An aspartate on a helical face of the Death-on-curing protein from Pseudomonadota stood out at this site, taking both a salt bridge and a hydrogen bond from the starting nanobody. Beside it lay a largely nonpolar stretch, bordered by arginines. Nothing was measured in a lab: every structure and outcome here came from computational prediction.

Target sequence: MPRDYLTVADVLGMHIVLMQRYGGAGGVRDPGALEAALFRPQTGYYADIIAEAAALLESLAINHPFVDGNKRIAFAAADVFLRINGWCLKRPSMVIHKEMLQLFETGTFDIAHIEPWLREFAMTQE

Starting nanobody: QVQLQESGGGLVQAGGSLRLSCAASERLDGIFAMGWFRQGPGKEREFAAAIFWNSGRTYYADSVKGRFTISRDNDKNTVYLQMNSLKPDDTAVYYCAALKDPLLAYSTNAKDYDYWGQGTQVTVSS

The two are predicted to dock like this:
């Protein structure tokens, strides 16, 4: 089945709602960085959907396309991307959030660490 | 709170068409998706269709794919359900619903939706 990739419109809509729910300034800081992050998983370079999700997660967090909430949107986008393609993350969101923050704190927030981390708990939906 | 009001229900012959509208009392900026559910006689409330409010991405229950089209007008804070090729089995009360949490994207579970309209009756005669 062909992969269903998130669009700029999808991610903008998610970011608006996330800032209203959790706080933070709205707005895009760097539209080019946003477009680049969303294109990266589509390049054909990544072996499977989990690698694509890891690339998406890393790029949104690192490229810093939004004024605020870049880590939160990065996780939400990767989660939704997996879900719209028939996958889910089988681990409590609070645990995933703490582990993601630890990758940042230890300087290991890169695809080489994110991909195997996601692979631990990503699974196909029924 | 957001108040939802359905309209456009009524009596229609099998094979006919009907268009439902759902107007919101205020801007839907904090809403991630809008959906339609229906409850037939003696049945549980079931998912029919949903649309991501900002991006316009849609998804449908298998029972209505190809016959129903969900759409929205952001400026009018209104979501629509165009129902074609109607069958007696489509007879139900149709409910408009709003979903706030992007992490519940693609949900077909009524319990995940935060705001509900009062419903509008659709009756399809043979």
């Amino acid at each position: 089945m062909p992969r269903d990739y998130l669009t700029v419109a999808d991610v903008l809509g998610m970011h608006i709602v996330l800032m209203q729910r959790y706080g933070g300034a709205g707005g895009v800081r760097d539209p080019g960085a946003l477009e680049a992050a969303l294109f990266r998983p589509q390049t054909g370079y990544y072996a499977d959907i989990i690698a694509e999700a890891a690339a998406l997660l890393e790029s949104l967090a690192i490229n810093h396309p939004f004024v605020d909430g870049n880590k939160r949107i990065a996780f939400a986008a990767a989660d939704v991307f997996l879900r719209i393609n028939g996958w889910c993350l089988k681990r409590p969101s609070m645990v995933i959030h703490k582990e993601m923050l630890q990758l940042f704190e230890t300087g290991t927030f890169d695809i080489a660490h994110i991909e195997p981390w996601l692979r631990e708990f990503a699974m196909t939906q029924e | 709170q957001v108040q939802l009001q359905e309209s456009g229900g009524g009596l229609v012959q099998a094979g006919g068409s009907l268009r439902l509208s759902c107007a919101a009392s205020e801007r839907l900026d904090g809403i991630f998706a809008m959906g339609w559910f229906r409850q037939g006689p003696g049945k549980e409330r079931e998912f029919a269709a949903a649309i991501f409010w900002n991006s316009g991405r849609t998804y449908y229950a298998d029972s209505v794919k190809g016959r129903f089209t969900i759409s929205r007008d952001n400026d009018k804070n209104t979501v629509y359900l165009q129902m074609n090729s109607l069958k007696p089995d489509d007879t139900a009360v149709y409910y408009c619903a709003a979903l706030k949490d992007p992490l519940l994207a693609y949900s077909t579970n009524a319990k995940d939706y935060d705001y509900w309209g009062q419903g509008t009756q659709v009756t399809v005669s043979s």

Numbering runs sequentially along each chain, with no antibody scheme. That aspartate was the target's Asp10, met by Ser55 and Arg57 of the binder's CDR2. The binder's CDR1 lay against target Met14, Val17 and Gln20, while its CDR3 stretched from target Arg21 across to Ile84. Each step made a mutation in the reference, meaning the best design so far, and was compared with it.

Step 1, A105I in CDR3, was predicted to diminish binding. The binder's alanine had rested against target Val80, and with isoleucine there the complex could not be placed reliably. The spot probably had too little room for a branched side chain, even a hydrophobic one.

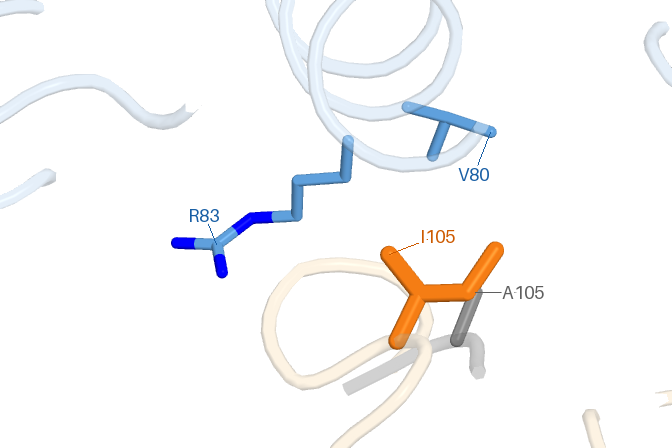
A105I near target Val80 and Arg83, with the old side chain gray, the new one orange and target residues blue. Here and below, any dashes link polar atoms that lie close in one sampled model; some don't hold up in repeat predictions, and the text doesn't count them.

In step 2, P102Y lowered predicted affinity. This CDR3 proline had sat on target Val17 and Leu18, whereas the tyrosine variant gave no trustworthy arrangement. Proline offers a compact nonpolar surface and restricts the backbone, so both fit and loop shape may have suffered.

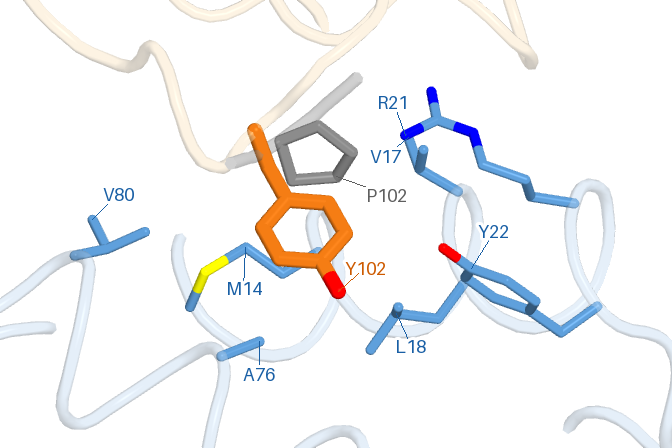
P102Y with target Met14, Val17, Leu18, Arg21 and nearby residues.

D101K, in step 3, was predicted to be damaging. The binder's Asp101 in CDR3 had lain against target Arg21 and formed a salt bridge with it. The lysine version had no dependable binding mode, plausibly because attraction became repulsion, with the binder's Lys100 already close to the same arginine.

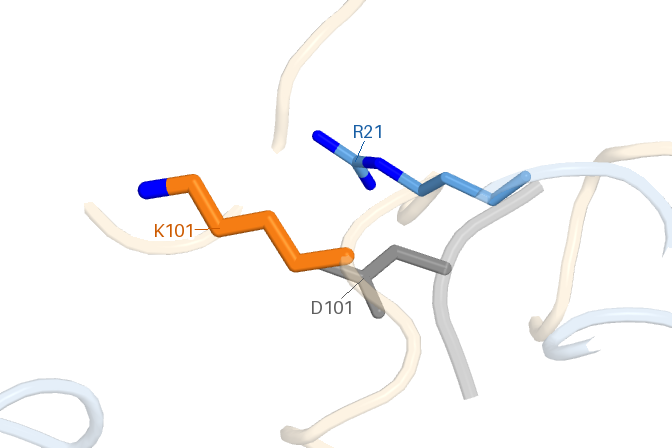
D101K beside target Arg21.

Predicted affinity fell with F52I in step 4. The CDR2 phenylalanine had only grazed target Asp10, yet isoleucine left the placement of the nanobody uncertain. So faint a contact hardly explains the result, though a smaller, nonaromatic side chain may have filled the space less well.

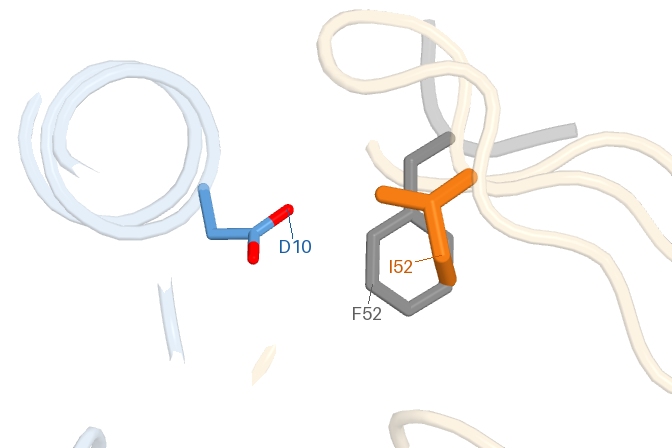
F52I next to target Asp10.

Step 5 tried Y106R, which was predicted to weaken binding. The CDR3 tyrosine had covered target Ile84, and no reliable complex emerged with arginine. A charged group was probably a poor partner for that nonpolar side chain, especially with the target's Arg83 next door. The starting design was still the reference.

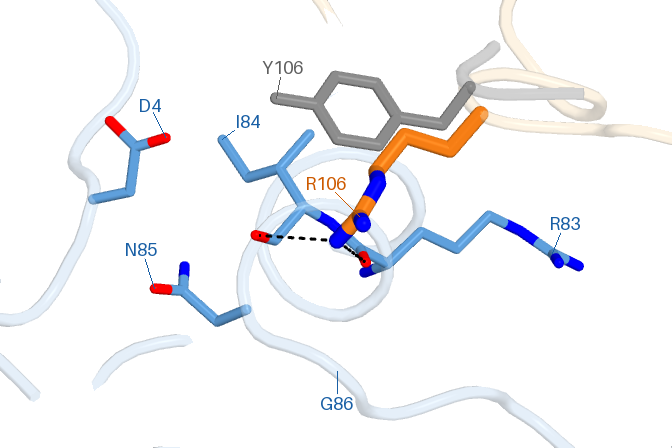
Y106R with target Asp4, Arg83, Ile84, Asn85 and Gly86.

For N54T in step 6, predicted affinity rose. Both asparagine and threonine at this CDR2 position lay against target Gly13, so the contacts offered no clear explanation. Glycine leaves the helix backbone exposed, and threonine's methyl group may have suited that shallow surface better than an amide. The design carrying N54T became the reference.

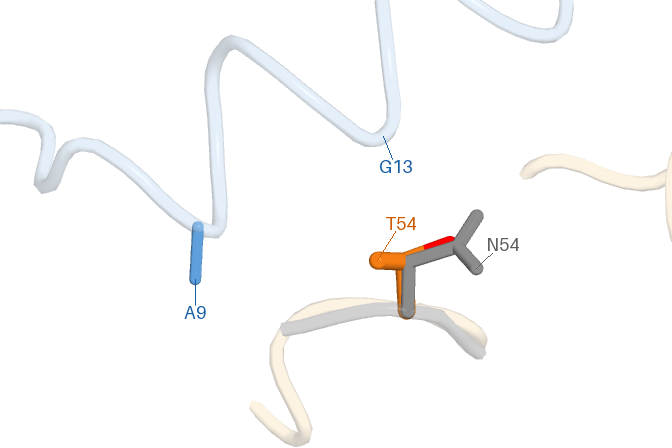
N54T near target Ala9 and Gly13.

Step 7, F32L in CDR1, was predicted to diminish binding sharply. In the new reference, the binder's Phe32 lay across target Gly13 and Met14, but the leucine variant could not be positioned with confidence. Leucine kept the nonpolar character, which suggested that the ring's breadth or flatness mattered too.

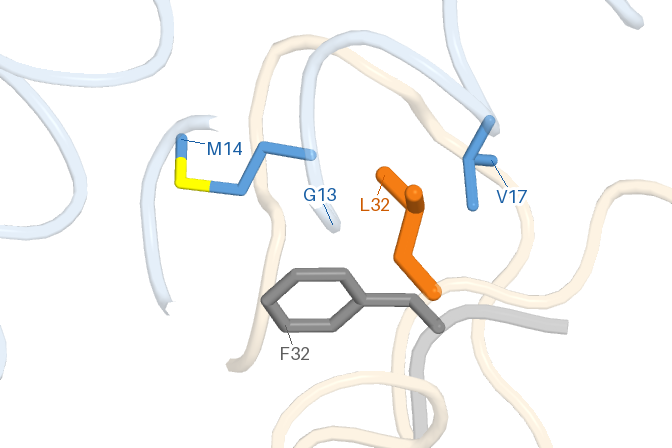
F32L with target Gly13, Met14 and Val17.

A large fall in predicted affinity followed L103P in step 8. The CDR3 leucine had nestled against target Phe75 and Ala76, and proline yielded no credible complex. Its shorter reach could have left that patch uncovered, and its ring, which removes the backbone NH, may also have distorted the loop.

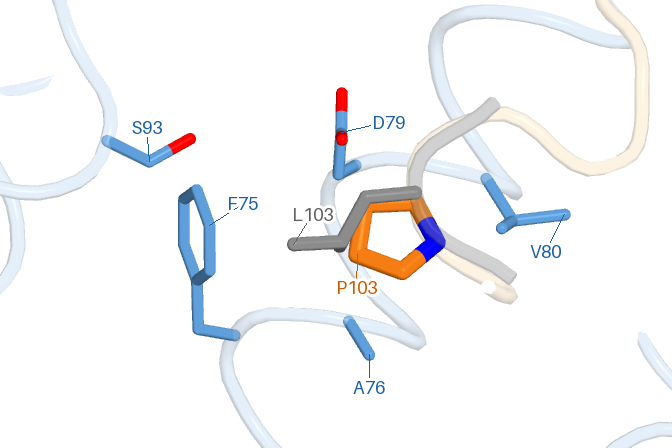
L103P with target Phe75, Ala76, Asp79, Val80 and Ser93.

In step 9, F32K was predicted to be very damaging. The ring's contact with target Gly13 and Met14 gave way to an unresolved binding mode. Lysine is narrow and flexible, and its charge would probably be costly to bury against this uncharged part of the helix.

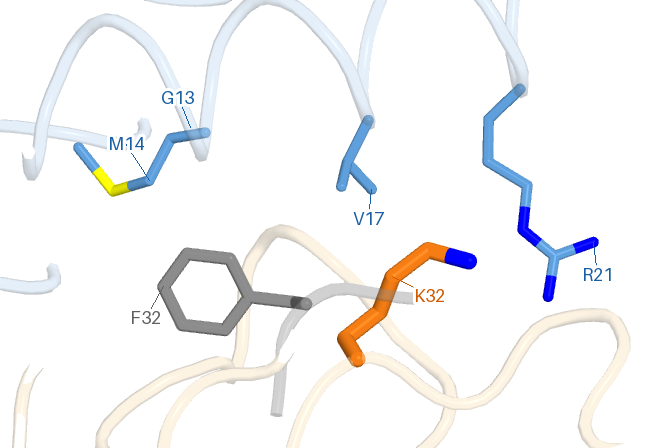
F32K with target Gly13, Met14, Val17 and Arg21.

With F32V in step 10, predicted affinity dropped steeply. The phenylalanine had spanned target Gly13 and Met14, while valine produced no convincing placement. Being shorter than leucine, it was presumably even less able to cover the same surface.

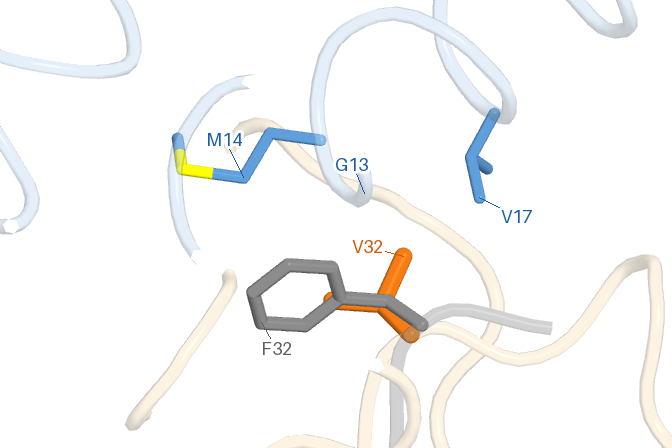
F32V beside target Gly13, Met14 and Val17.

Step 11, F32D, was predicted to diminish binding greatly. No dependable complex formed, and a short, negative side chain had little to offer target Gly13 and Met14. Nonpolar, positive and negative replacements had all fared badly, so the likeliest common cause was the missing aromatic ring.

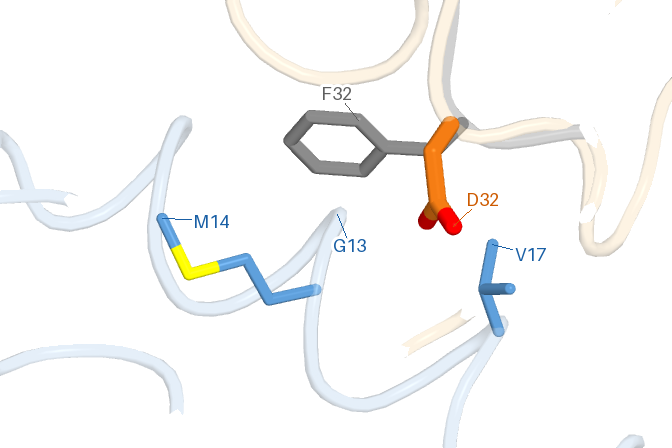
F32D laid onto the earlier design's pose, with target Gly13, Met14 and Val17.

Y106L in step 12 was predicted to boost binding. The binder's tyrosine had by now been touching target Arg83 as well as Ile84, and leucine kept the same partners. The contacts alone therefore did not account for the gain. Read alongside Y106R, it suggested that a compact nonpolar group suited Ile84 and the aliphatic stem of Arg83. The reference now carried N54T+Y106L.

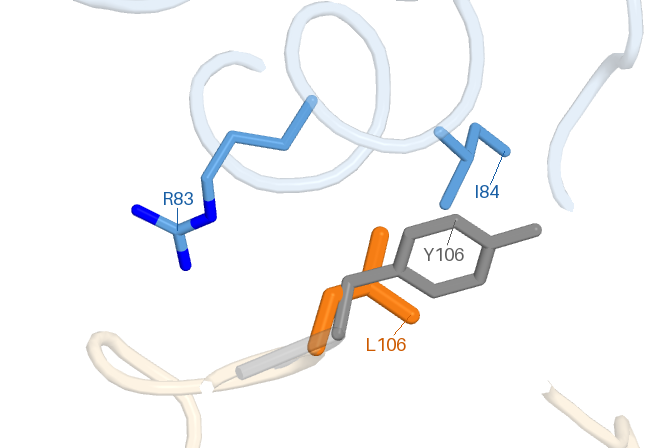
Y106L against target Arg83 and Ile84.

Step 13 brought D29F in CDR1, and predicted affinity fell. The aspartate had brushed target Ile16, Val17 and Gln20, whereas phenylalanine settled against Gln20. That closer contact did not explain the decline. Perhaps a ring on a polar residue gained too little to offset losing a well-solvated aspartate.

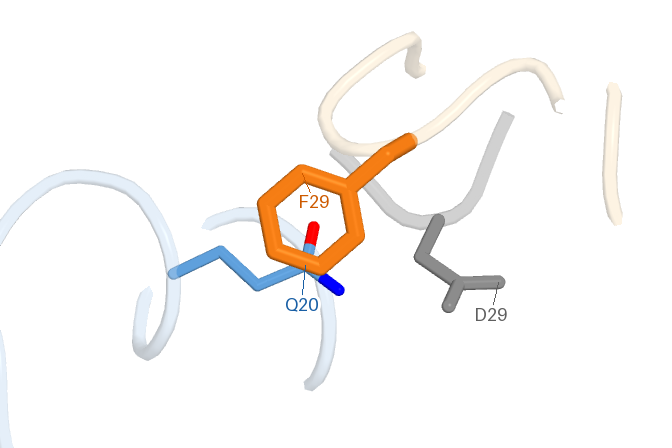
D29F beside target Gln20.

L103V, in step 14, was predicted to be damaging. The binder's leucine had pressed against target Phe75 and Ala76 while its backbone hydrogen-bonded to Arg83. Valine lost that bond and only skimmed target Phe75, Asp79, Arg83 and Ser93. As with proline, the side chain appeared too short to seat this part of CDR3.

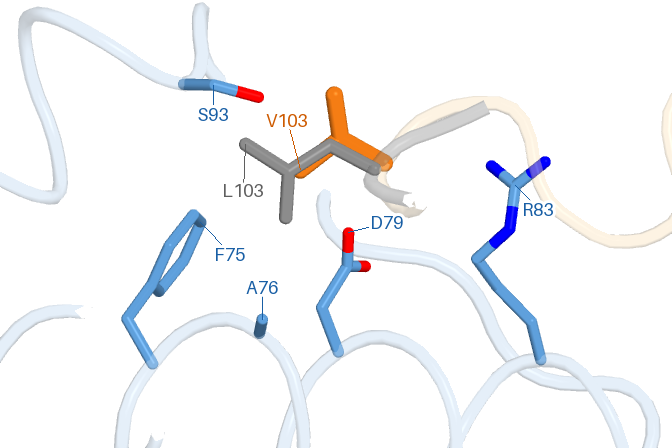
L103V with target Phe75, Ala76, Asp79, Arg83 and Ser93.

Predicted affinity fell a long way with S55N in step 15. The CDR2 serine had fitted against target Ala9 and Asp10 and hydrogen-bonded to the latter. Asparagine can also donate hydrogen bonds, yet its complex was too uncertain to interpret. The longer amide probably could not reproduce the hydroxyl's geometry in so close a space.

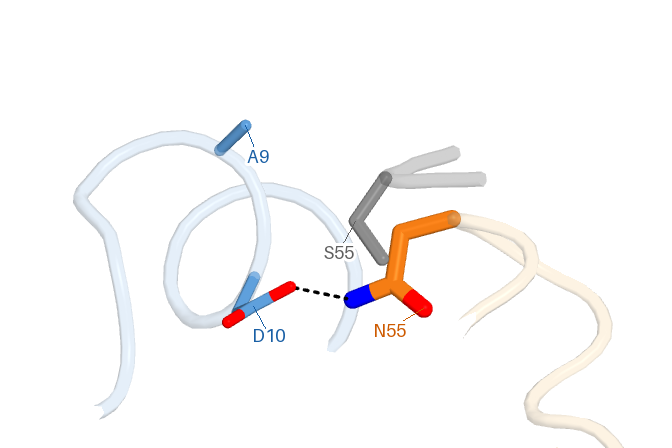
S55N next to target Ala9 and Asp10.

In step 16, L104G was predicted to diminish binding. The CDR3 leucine had only lightly met target Arg83, and glycine formed a backbone hydrogen bond to target Asp79. Elsewhere, the binder's Phe32 gained contact with target Val80, and its Asp101 hydrogen-bonded to target Tyr22. However, Phe32 left target Gly13, Pro102 left target Val17, and Leu103 lost its backbone bond to target Arg83. Glycine's flexibility seemed to let the interface shift, trading established contacts for less useful ones.

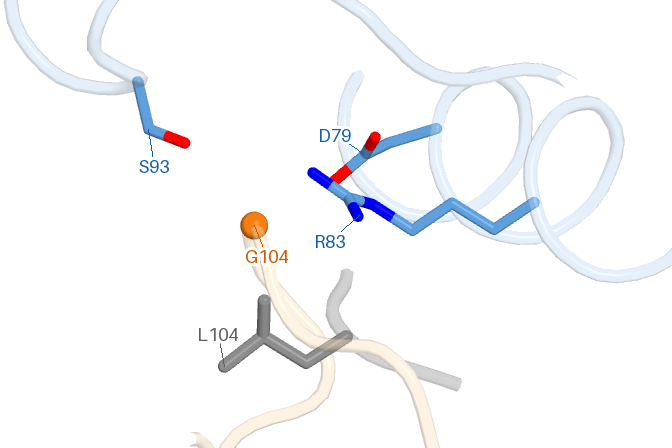
L104G with target Asp79, Arg83 and Ser93, the old binder laid onto the new pose.

S55G in step 17 was predicted to be severely damaging. Glycine lost the serine's hydrogen bond to target Asp10 and kept only a faint touch on Ala9 and Asp10. The binder's Phe32 also came off target Gly13, and both the Ala105 backbone bond and the Leu106 contact with target Arg83 disappeared. Together with S55N, this implied that a small, well-placed hydroxyl helped position the whole nanobody.

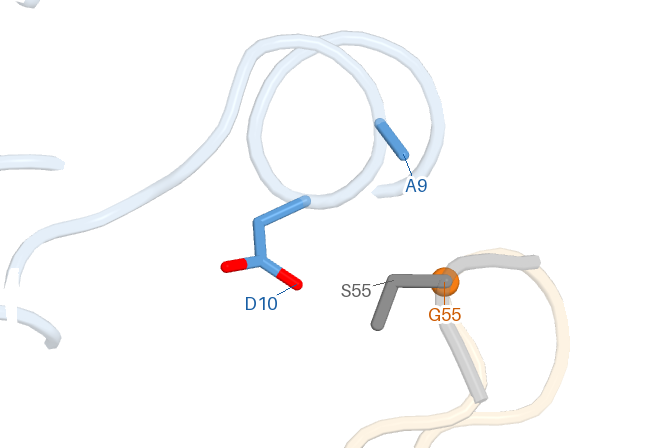
S55G beside target Ala9 and Asp10.

Step 18, F52W, was predicted to boost binding strongly. Where the CDR2 phenylalanine had only just reached target Asp10 and Val80, tryptophan fitted against Leu6, Asp10, Val80 and Ile84. The binder's Ala105 backbone bond and Leu106 contact with target Arg83 were lost, but the larger ring apparently more than compensated by filling a mostly nonpolar space. That reading also fitted the decline with the smaller isoleucine. The mutation was carried into the reference.

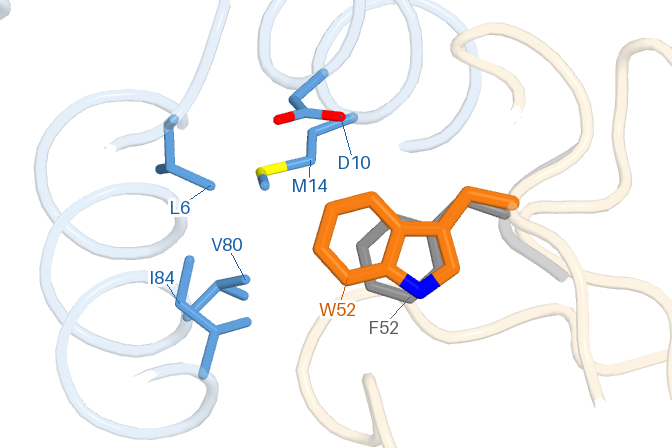
F52W with target Leu6, Asp10, Met14, Val80 and Ile84.

The best design overall was F52W+N54T+Y106L. Its modelled interface was confident, and its predicted binding was far better than that of the starting nanobody.

Final nanobody: QVQLQESGGGLVQAGGSLRLSCAASERLDGIFAMGWFRQGPGKEREFAAAIWWTSGRTYYADSVKGRFTISRDNDKNTVYLQMNSLKPDDTAVYYCAALKDPLLALSTNAKDYDYWGQGTQVTVSS

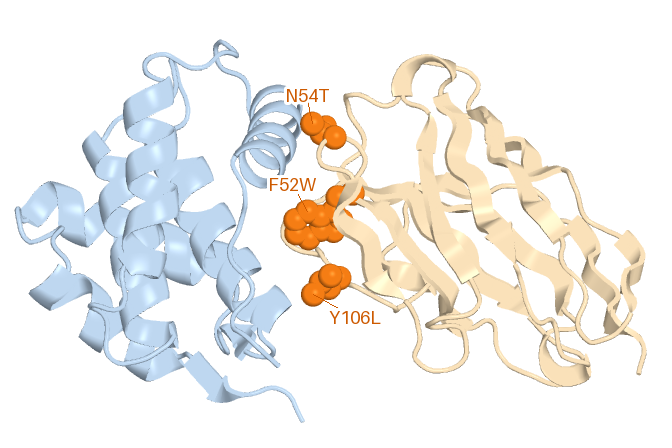
The whole final complex, with the target pale blue, the binder pale orange and the side chains that differ from the start as orange spheres.

For this target, the predictions favored nonpolar side chains matched closely to the space available. On the binder, that meant a large aromatic at position 52 to reach target Leu6, Val80 and Ile84, and phenylalanine at 32 to cover target Gly13 and Met14. In CDR3 they favored Pro102 against target Val17 and Leu18, Leu103 against Phe75 and Ala76, a small Ala105 against Val80, and Leu106 against Ile84. Threonine was preferred to asparagine at binder position 54, over target Gly13.

The favored polar anchors were the binder's Ser55, hydrogen-bonded to target Asp10, and its Asp101, paired with target Arg21. The binder's Arg57 bridged target Asp4 and Asp10, and its Gly30 backbone bonded to target Gln20, though neither position was varied.

The predictions argued against positive charge at binder positions 101 and 106, extra bulk at 29, 102 and 105, smaller side chains at 32, 52 and 103, and either enlarging or removing the side chain at 55. They also favored keeping leucine over glycine at 104, where a residue that hardly met the target still appeared to hold its neighbors in place.